# Side-chain swaps in an antibody Fv against a Shewanella YchJ protein

The target is a YchJ family protein from Shewanella: MMNPNIDPTRPCPCCSLKTYNDCCQPLHLGVKALNPEQLMRSRFSAFYLGLFAYLIDTHHKNYLFDLTQQTLSDGPQPHWLTLDVISSNVIGDQGTVTFQAWFRDNKSNALDAIHEYSNFIKENGRWYYTDGVQKDPVYPKRNALCVCGSSKKFKQCCL

The starting Fv, with heavy and light chains each numbered sequentially: VH: QVQLVQSGAEVKKPGSSVKVSCKASGGTFETYAISWVRQAPGQGLEWMGRIFPLDGETNYAQKFQGRVTITADKSTSTAYMELSSLRSEDTAVYYCARLEYDIYSLLKLKEYWGQGTLVTVSS VL: DIQMTQSPSSVSASVGDRVTITCRASQGIDRALAWYQQTPGKAPKLLIYAASSLYSGVPSRFSGSGSGTDFTLTISSLQPEDFATYYCQQYYSTERTFGPGTKVDIK

In silico complex, binder last:
């Protein structure tokens, strides 16, 4: 059973515009991801909600080394904001997703993004995250909507 | 930025023990495993063991089981490798190493090594 | 434990040459295979993990392939800084093991 304190009708943290119970919650409860984008969205929601066992279970074993859920829970916890999925592609059992995951640093409160081209593989009918290539963040223009989800202009909110 | 700084070179007699230290700075000491690897002169790399400082769990290579003890002191952010019953073939550079994951890059791997500690075993 | 072998033990090559190094495990290790580079007097550096994934900052002239028991490291066009010793390492088992190394020397 997942954390009982998570409201299943809340907006899904992955920014899909669905509720949690209609988006990422089934995956957190054991439903297999249909494609790499769905898996990546569910992993962002897991980071957001602190579901560290899910992150370990969906990370391919050959890319884990010594990482454990205890390692994640004891590590720094960024203030996650929003997820912007830019593109995805699937060829056979290989997949990719490009995204920007926005956050504020715990110490500096600086706005930043993980801009990543992430790789996924399907093994025994299940998709797994493997690794990714980091890119520089692409910040919104001053008059564009803020990445915090407030519906304010970037210049009047998080700039 | 993580740095691993090891204790200085040592000269030891056969049959004695050596204890090499590895002090970690930056990051969180207790979160990630610290491994020990040695390299005899002109030879390859040899994995000795590791410790998870959070709970003290250790794993040793079978070759060193019974002679190696790896410990960690959270209060000083220092790991130790002790090798007993030294022989001349234990002459080597001893390295500590650490793999960390950067949550700000959704678990991007980061690898760090100490500078190495030469242990010479001679009569 | 899982024994690792490498071939060749050494190779003489010129800048611009393509260099291929092989690594073999005594049992299947899936893709849990790393490649390390070491220059004399320095600690090893991770090049490749999961058989084929480049570690951050590693030039694209390095590539890895293989799964199961047989693995290959390729340097597509050797550069002066690539003259070093290369080790494979399995991390499939808790007890990690390294290969014996392949020295790449200037011809």
């Amino acid at each position: 059973m997942m954390n009982p304190n998570i409201d299943p009708t809340r907006p899904c943290p992955c920014c899909s515009l669905k509720t949690y119970n209609d988006c990422c919650q089934p995956l957190h409860l054991g439903v297999k991801a249909l494609n790499p984008e769905q898996l990546m969205r569910s992993r962002f929601s897991a980071f957001y909600l602190g579901l560290f066992a899910y992150l370990i279970d969906t990370h391919h074993k050959n890319y884990l080394f010594d990482l454990t859920q205890q390692t994640l829970s004891d590590g720094p916890q960024p203030h996650w904001l929003t997820l912007d999925v830019i593109s995805s592609n699937v060829i056979g059992d290989q997949g990719t997703v490009t995204f920007q995951a926005w956050f504020r640093d715990n110490k500096s409160n600086a706005l930043d993004a993980i801009h990543e081209y992430s790789n996924f593989i399907k093994e025994n009918g299940r998709w797994y995250y493997t690794d990714g290539v980091q890119k520089d963040p692409v910040y919104p223009k001053r008059n564009a909507l803020c990445v915090c989800g407030s519906s304010k202009k970037f210049k009047q909110c998080c700039l | 930025q993580v740095q691993l700084v090891q204790s200085g070179a040592e000269v030891k007699k056969p049959g004695s023990s050596v204890k090499v230290s590895c002090k970690a700075s930056g990051g969180t000491f207790e979160t990630y495993a610290i491994s020990w690897v040695r390299q005899a002169p002109g030879q390859g790399l040899e994995w000795m063991g590791r410790i998870f400082p959070l709970d003290g769990e250790t794993n040793y290579a079978q070759k060193f089981q019974g002679r190696v003890t790896i410990t960690a002191d959270k209060s000083t952010s220092t790991a130790y490798m002790e090798l007993s019953s030294l022989r001349s073939e234990d002459t080597a550079v001893y390295y500590c190493a650490r793999l960390e994951y950067d949550i700000y890059s959704l678990l991007k791997l980061k690898e760090y090594w100490g500078q190495g500690t030469l242990v010479t075993v001679s009569s | 434990d899982i024994q690792m072998t490498q071939s060749p033990s050494s190779v003489s090559a010129s800048v611009g040459d393509r260099v291929t190094i092989t690594c073999r495990a005594s049992q299947g290790i899936d893709r849990a295979l790393a490649w390390y580079q070491q220059t004399p007097g320095k600690a090893p550096k991770l090049l490749i993990y999961a058989a084929s994934s480049l570690y951050s900052g590693v030039p694209s002239r390095f590539s890895g392939s293989g799964s199961g028991t047989d693995f290959t490291l390729t340097i597509s066009s050797l550069q002066p800084e690539d003259f070093a010793t290369y080790y494979c390492q399995q991390y499939y088992s808790t007890e990690r093991t390294f290969g014996p190394g392949t020295k790449v020397d200037i011809k």

Every structure and binding effect here comes from computed models of the complex, with nothing measured.

## 1. Light Y91F

Light Y91F versus the starting baseline: predicted to be weaker. The swap removes a hydroxyl from CDR-L3 and keeps the ring. Neither version settles into a reliable pose, so contacts cannot explain the difference. The tyrosine stays.

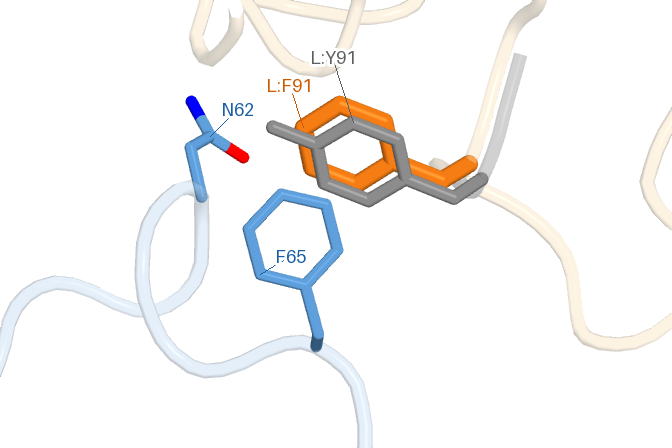
Light Y91F near target N62 and F65, with the old side chain in gray, the new in orange and target residues in blue. Each close-up shows one of several predicted models, with close polar atoms joined by dashes; some don't hold up in repeat predictions, and the text doesn't count them.

## 2. Heavy F29Y

Binding is modelled for heavy F29Y, and the swap helps. This CDR-H1 ring gains a hydroxyl but makes no consistent contact with the target. With no trustworthy earlier pose to compare, the reason is unclear. Heavy Y29 joins the baseline.

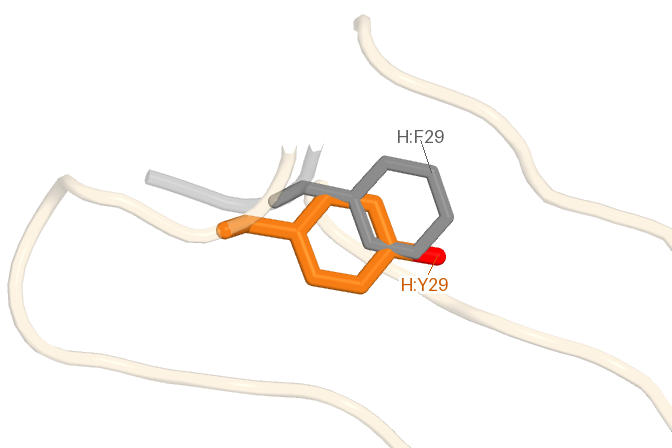
Heavy F29Y, with no target residue near enough to draw.

## 3. Heavy K108T

Heavy K108T registers as a predicted affinity gain. In CDR-H3, the lysine rests against target Q134, whereas threonine hydrogen-bonds to it. A short, neutral side chain with a hydroxyl may suit that amide better than a long, flexible, charged one. The swap is kept.

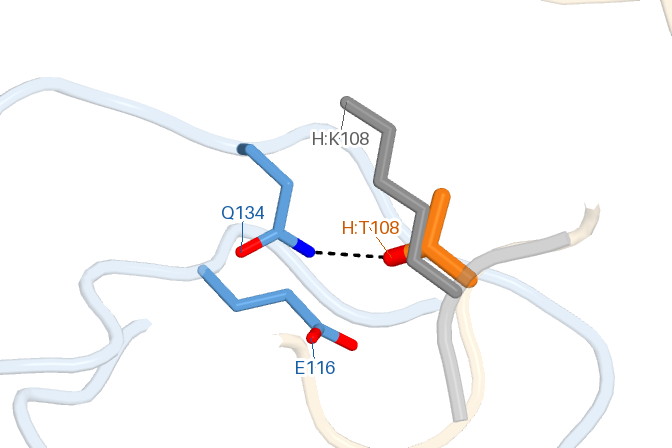
Heavy K108T beside target E116 and Q134.

## 4. Heavy T31V

With heavy T31V, predicted binding comes out stronger than for the baseline. The CDR-H1 threonine touches target T71, and valine touches both T71 and D74. Trading a hydroxyl for a methyl changes size very little, so the benefit may come from better nonpolar contact along this target helix. Valine carries forward.

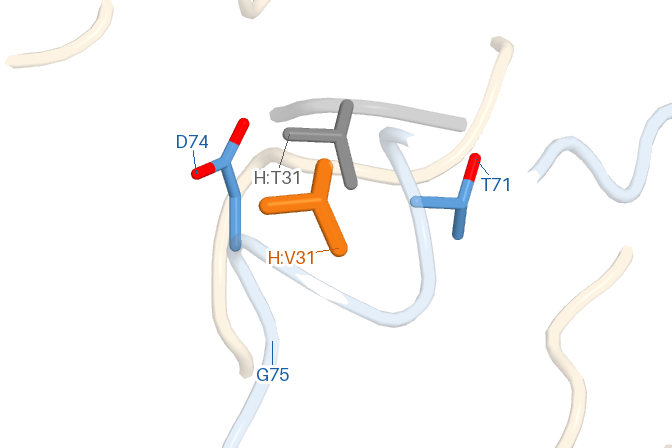
Heavy T31V with target T71, D74 and G75.

## 5. Heavy L106F

Heavy L106F versus the baseline: about equivalent in predicted binding. This CDR-H3 leucine sits among target F47, W80, F99 and I114, with a backbone hydrogen bond to target Y129. Phenylalanine keeps all of that and also reaches target M40 and F44. The hydrophobic pocket apparently accepts either residue, and the extra reach brings no clear advantage. The baseline retains leucine.

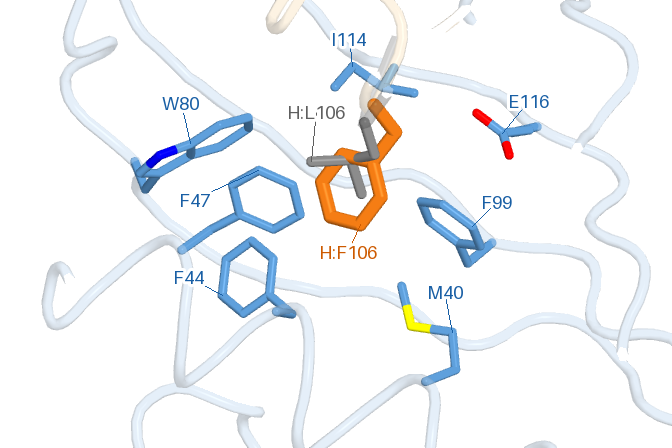
Heavy L106F among target M40, F44, F47, W80, F99 and I114.

## 6. Heavy Y29G

Modelling heavy Y29G suggests that it hurts binding. In the current baseline, this CDR-H1 tyrosine lies against target G75 and P76, while glycine holds no stable contact. Nearby, heavy V31 loses target D74 and heavy A33 loses target D66.

New hydrogen bonds, from heavy Y101 to the target F65 backbone and from heavy T108 to target Q134, do not make up the difference. The tyrosine may help seat its loop, and it stays.

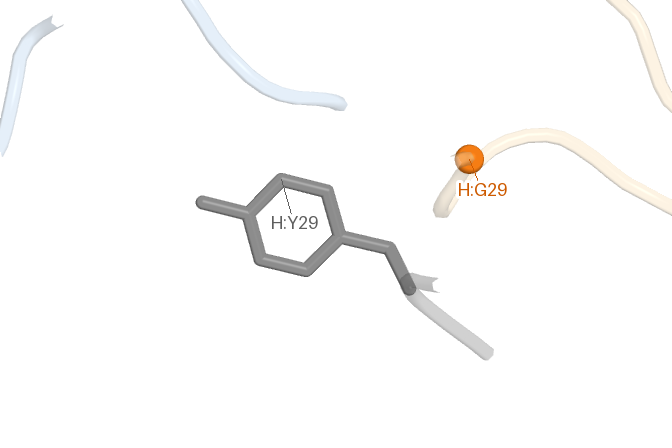
Heavy Y29G, with the old binder overlaid on the new pose and no target residue close enough to show.

## 7. Heavy D55L/L106F

Heavy D55L/L106F is flagged as a computed gain in affinity. In CDR-H2, aspartate only grazes target Q70, while leucine packs against it. Heavy F106 adds target M40, F44 and A101 to its pocket contacts but gives up the backbone hydrogen bond to target Y129. Heavy T108 regains its hydrogen bond to target Q134.

Since L106F alone makes little difference on the same baseline, the gain probably depends on D55L, by itself or in concert with the phenylalanine. Leucine may lie against the target helix more easily than a carboxylate that prefers water. Both swaps are adopted.

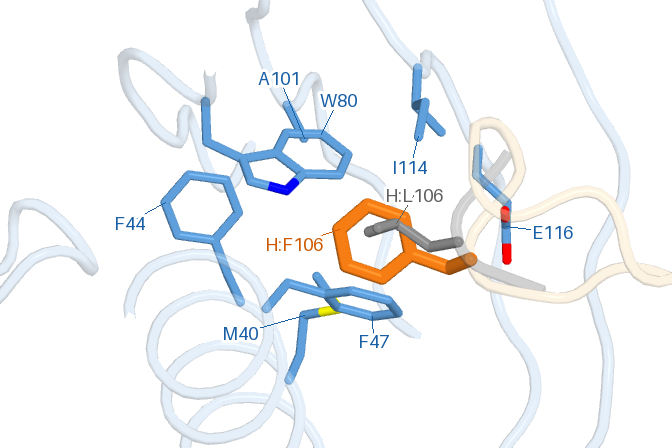
Heavy L106F surrounded by target M40, F44, F47, W80, A101 and I114.

## 8. Heavy V31I/L55D/Y104T/T108K

With heavy V31I/L55D/Y104T/T108K, modelled binding comes out far weaker than for the baseline. Heavy I31 adds target D74 to its T71 contact, but heavy D55 lets go of target Q70. In CDR-H3, heavy Y104 touches target P78 and F103 and hydrogen-bonds to target D105, whereas threonine keeps only F103. Heavy K108 touches target Q134 without the hydrogen bond.

Elsewhere, heavy L54 picks up target Q70, and heavy R50 stops packing against target D66. Two swaps reverse earlier accepted changes, but this mutant cannot assign blame to any one. None is kept.

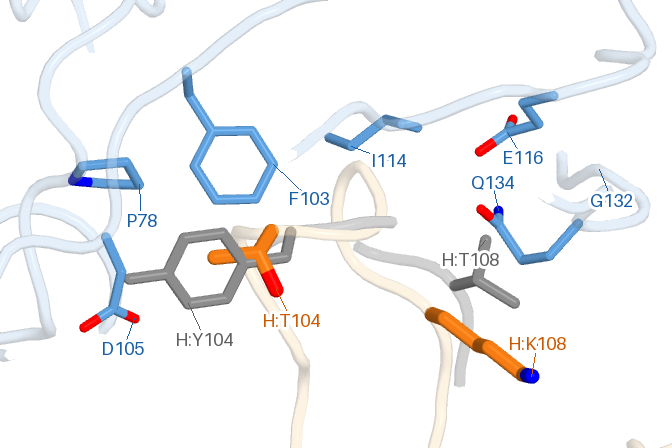
Heavy Y104T/T108K with target P78, F103, D105 and Q134 among the neighbors.

## 9. Heavy V31I/L54I/Y104T/S105A

Binding is computed for heavy V31I/L54I/Y104T/S105A, and the combination helps. Heavy position 31 shifts from target T71 to L72 and G75. In CDR-H2, heavy I54 keeps target D74 and adds T71, which heavy F52 now touches too. Heavy T104 again retains only target F103, heavy A105 meets target Q134 as serine does, and heavy T108 gains a hydrogen bond to target Y129.

A closer hydrophobic fit around the target's T71 helix is one plausible explanation. V31I and Y104T also appear in the previous mutant, which casts suspicion on L55D/T108K there, although their new partners could be compensating here. All four swaps enter the baseline.

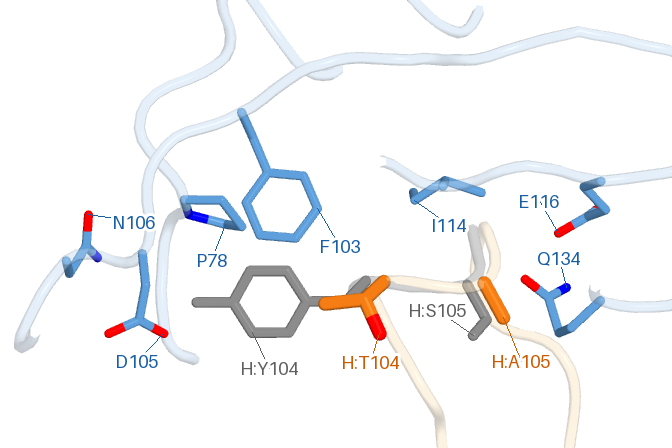
Heavy Y104T/S105A near target P78, F103, D105 and Q134.

## 10. Heavy L109I

The flag on heavy L109I is a predicted affinity gain. Both isomers contact target F65 from CDR-H3, so the visible changes lie elsewhere. Heavy I103 reaches target Q77, the heavy A105 backbone hydrogen-bonds to target Y129, and heavy T108 bonds to the target G132 backbone. Light R31 loses a backbone hydrogen bond to target N62.

Isoleucine branches closer to the main chain, which may steer the loop into a better-fitting shape. It is kept.

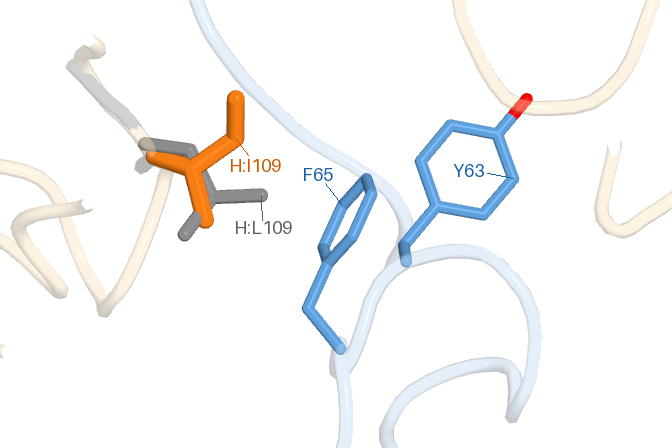
Heavy L109I next to target Y63 and F65.

## 11. Heavy A105G/light Y91T

With heavy A105G/light Y91T, expected binding falls below the baseline. Glycine preserves the backbone hydrogen bond to target Y129 but loses alanine's contact with target Q134. In CDR-L3, threonine still touches target F65, yet lacks tyrosine's packing and hydrogen bond with target N62. Heavy T104 gains target I114.

Both swaps shrink a side chain and surrender contact, so either could be responsible. Both are dropped.

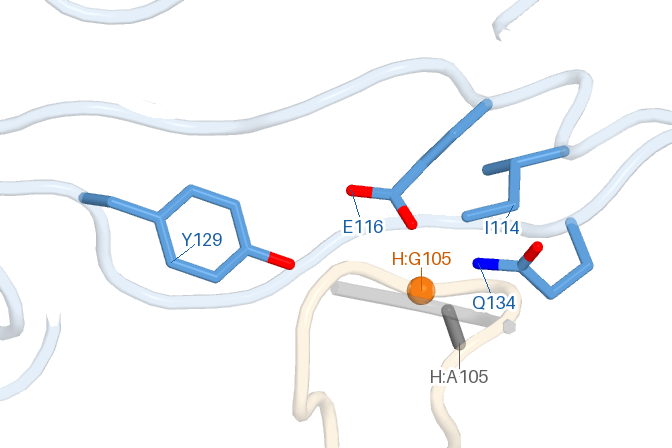
Heavy A105G with target I114, E116, Y129 and Q134.

## 12. Heavy Y29F

Heavy Y29F versus the baseline: far weaker in the prediction. Tyrosine leans on target P76, while phenylalanine finds no lasting contact. Heavy I31 trades target L72 for D74, and heavy F52 and I54 both lose target T71. Heavy Y32 and A33 pick up target T71 and D66, respectively.

Removing one hydroxyl thus rearranges contacts across CDR-H1 and CDR-H2. Together with the first and glycine swaps at this position, this suggests that the complete tyrosine helps position these loops, although no hydrogen bond to the target explains why. The baseline is unchanged.

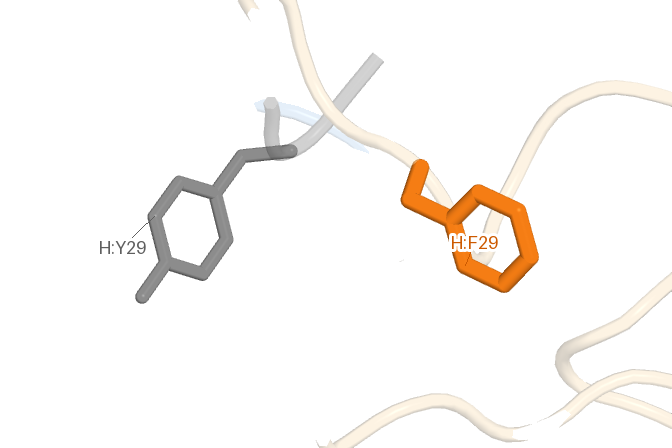
Heavy Y29F, with the old binder laid onto the new pose and no target residue within drawing range.

## 13. Light Y49N

When light Y49N is modelled, it hurts binding. This framework tyrosine packs against target Y63 and F65 and hydrogen-bonds to target D131. Asparagine keeps F65 and bonds to the target N62 backbone, but loses Y63 and D131.

Heavy Y101 also loses its hold on target F65, and heavy I103 leaves target Q77, while new heavy-chain contacts form with target L64 and I114. A small amide probably cannot span the site as tyrosine does. The swap is discarded.

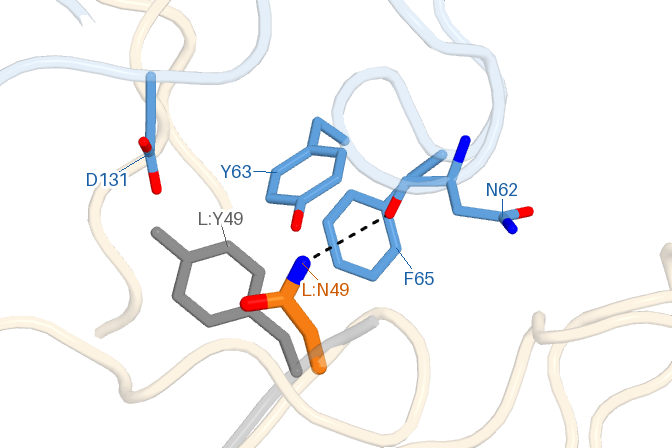
Light Y49N among target N62, Y63, F65 and D131.

## 14. Light Y49R

Light Y49R registers as a predicted affinity loss. Arginine could in principle pair with target D131, but it merely brushes target Y63 and loses tyrosine's contacts with F65 and D131. CDR-H3 adjusts, gaining target W80, R43 and L64 while losing Q77. Length and positive charge seem a poor substitute for a ring with a well-placed hydroxyl, so tyrosine remains.

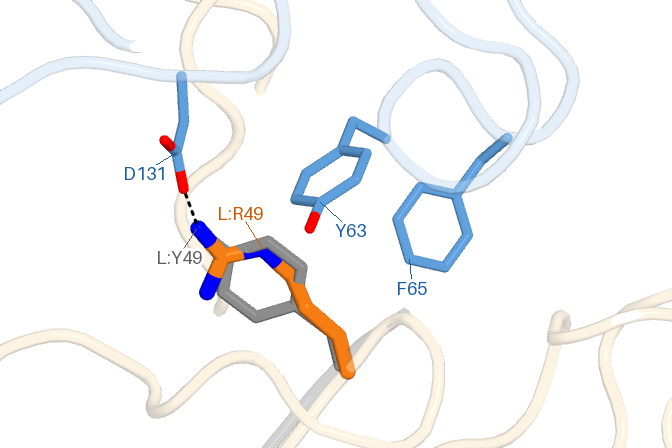
Light Y49R beside target Y63, F65 and D131.

## 15. Light Y49D

With light Y49D, computed binding comes out far weaker than for the baseline. The mutant has no dependable pose, so its contacts cannot be read. Aspartate removes the ring that meets target Y63 and F65, and its charge may repel target D131. It is not carried forward.

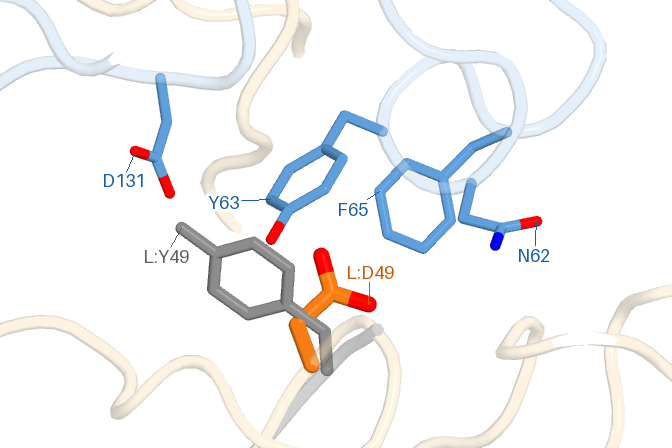
Light Y49D laid onto the earlier design's pose, with target N62, Y63, F65 and D131.

## What this target wants from a binder

The best design overall is mutant 10: VH: QVQLVQSGAEVKKPGSSVKVSCKASGGTYEIYAISWVRQAPGQGLEWMGRIFPILGETNYAQKFQGRVTITADKSTSTAYMELSSLRSEDTAVYYCARLEYDITAFLTIKEYWGQGTLVTVSS VL: DIQMTQSPSSVSASVGDRVTITCRASQGIDRALAWYQQTPGKAPKLLIYAASSLYSGVPSRFSGSGSGTDFTLTISSLQPEDFATYYCQQYYSTERTFGPGTKVDIK

It carries heavy F29Y/T31I/L54I/D55L/Y104T/S105A/L106F/K108T/L109I and the original light chain. Its predicted binding is far better than the start's, and its interface is modelled with confidence.

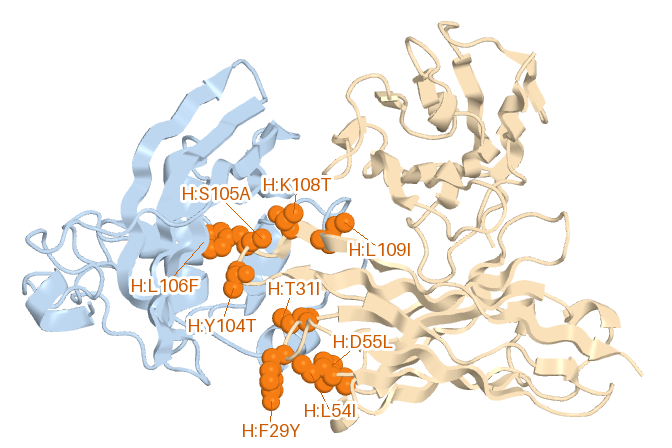
The final complex, with the target in pale blue, the binder in pale orange and side chains that differ from the start as orange spheres.

The predictions favor a largely hydrophobic CDR-H3. Heavy F106 fills the pocket around target F44, F47, W80 and F99, where leucine also fits, while heavy I103 and L107 flank target F47. Heavy L99, Y101 and I109 gather on target F65, with isoleucine preferred to leucine at 109. Hydrogen bonds to target Y129 come from the heavy A105 backbone and heavy T108, where a short hydroxyl side chain beats lysine.

Along target Q70 to P76, the models favor tyrosine at heavy 29 and branched nonpolar residues at heavy 31, 54 and 55, though the final choices at those three arrive only in combinations. Light Y49 and Y91 supply rings and hydroxyls around target N62, Y63, F65 and D131. Salt bridges, untested by swaps, join heavy R50 and light R96 to target D66, and light D30 to target K61.

The predictions argue against shrinking heavy 105 and light 91 together, and against replacing the tyrosines at heavy 29 or light 49. The largest predicted losses from single swaps come from removing the hydroxyl at heavy 29 and placing an aspartate at light 49.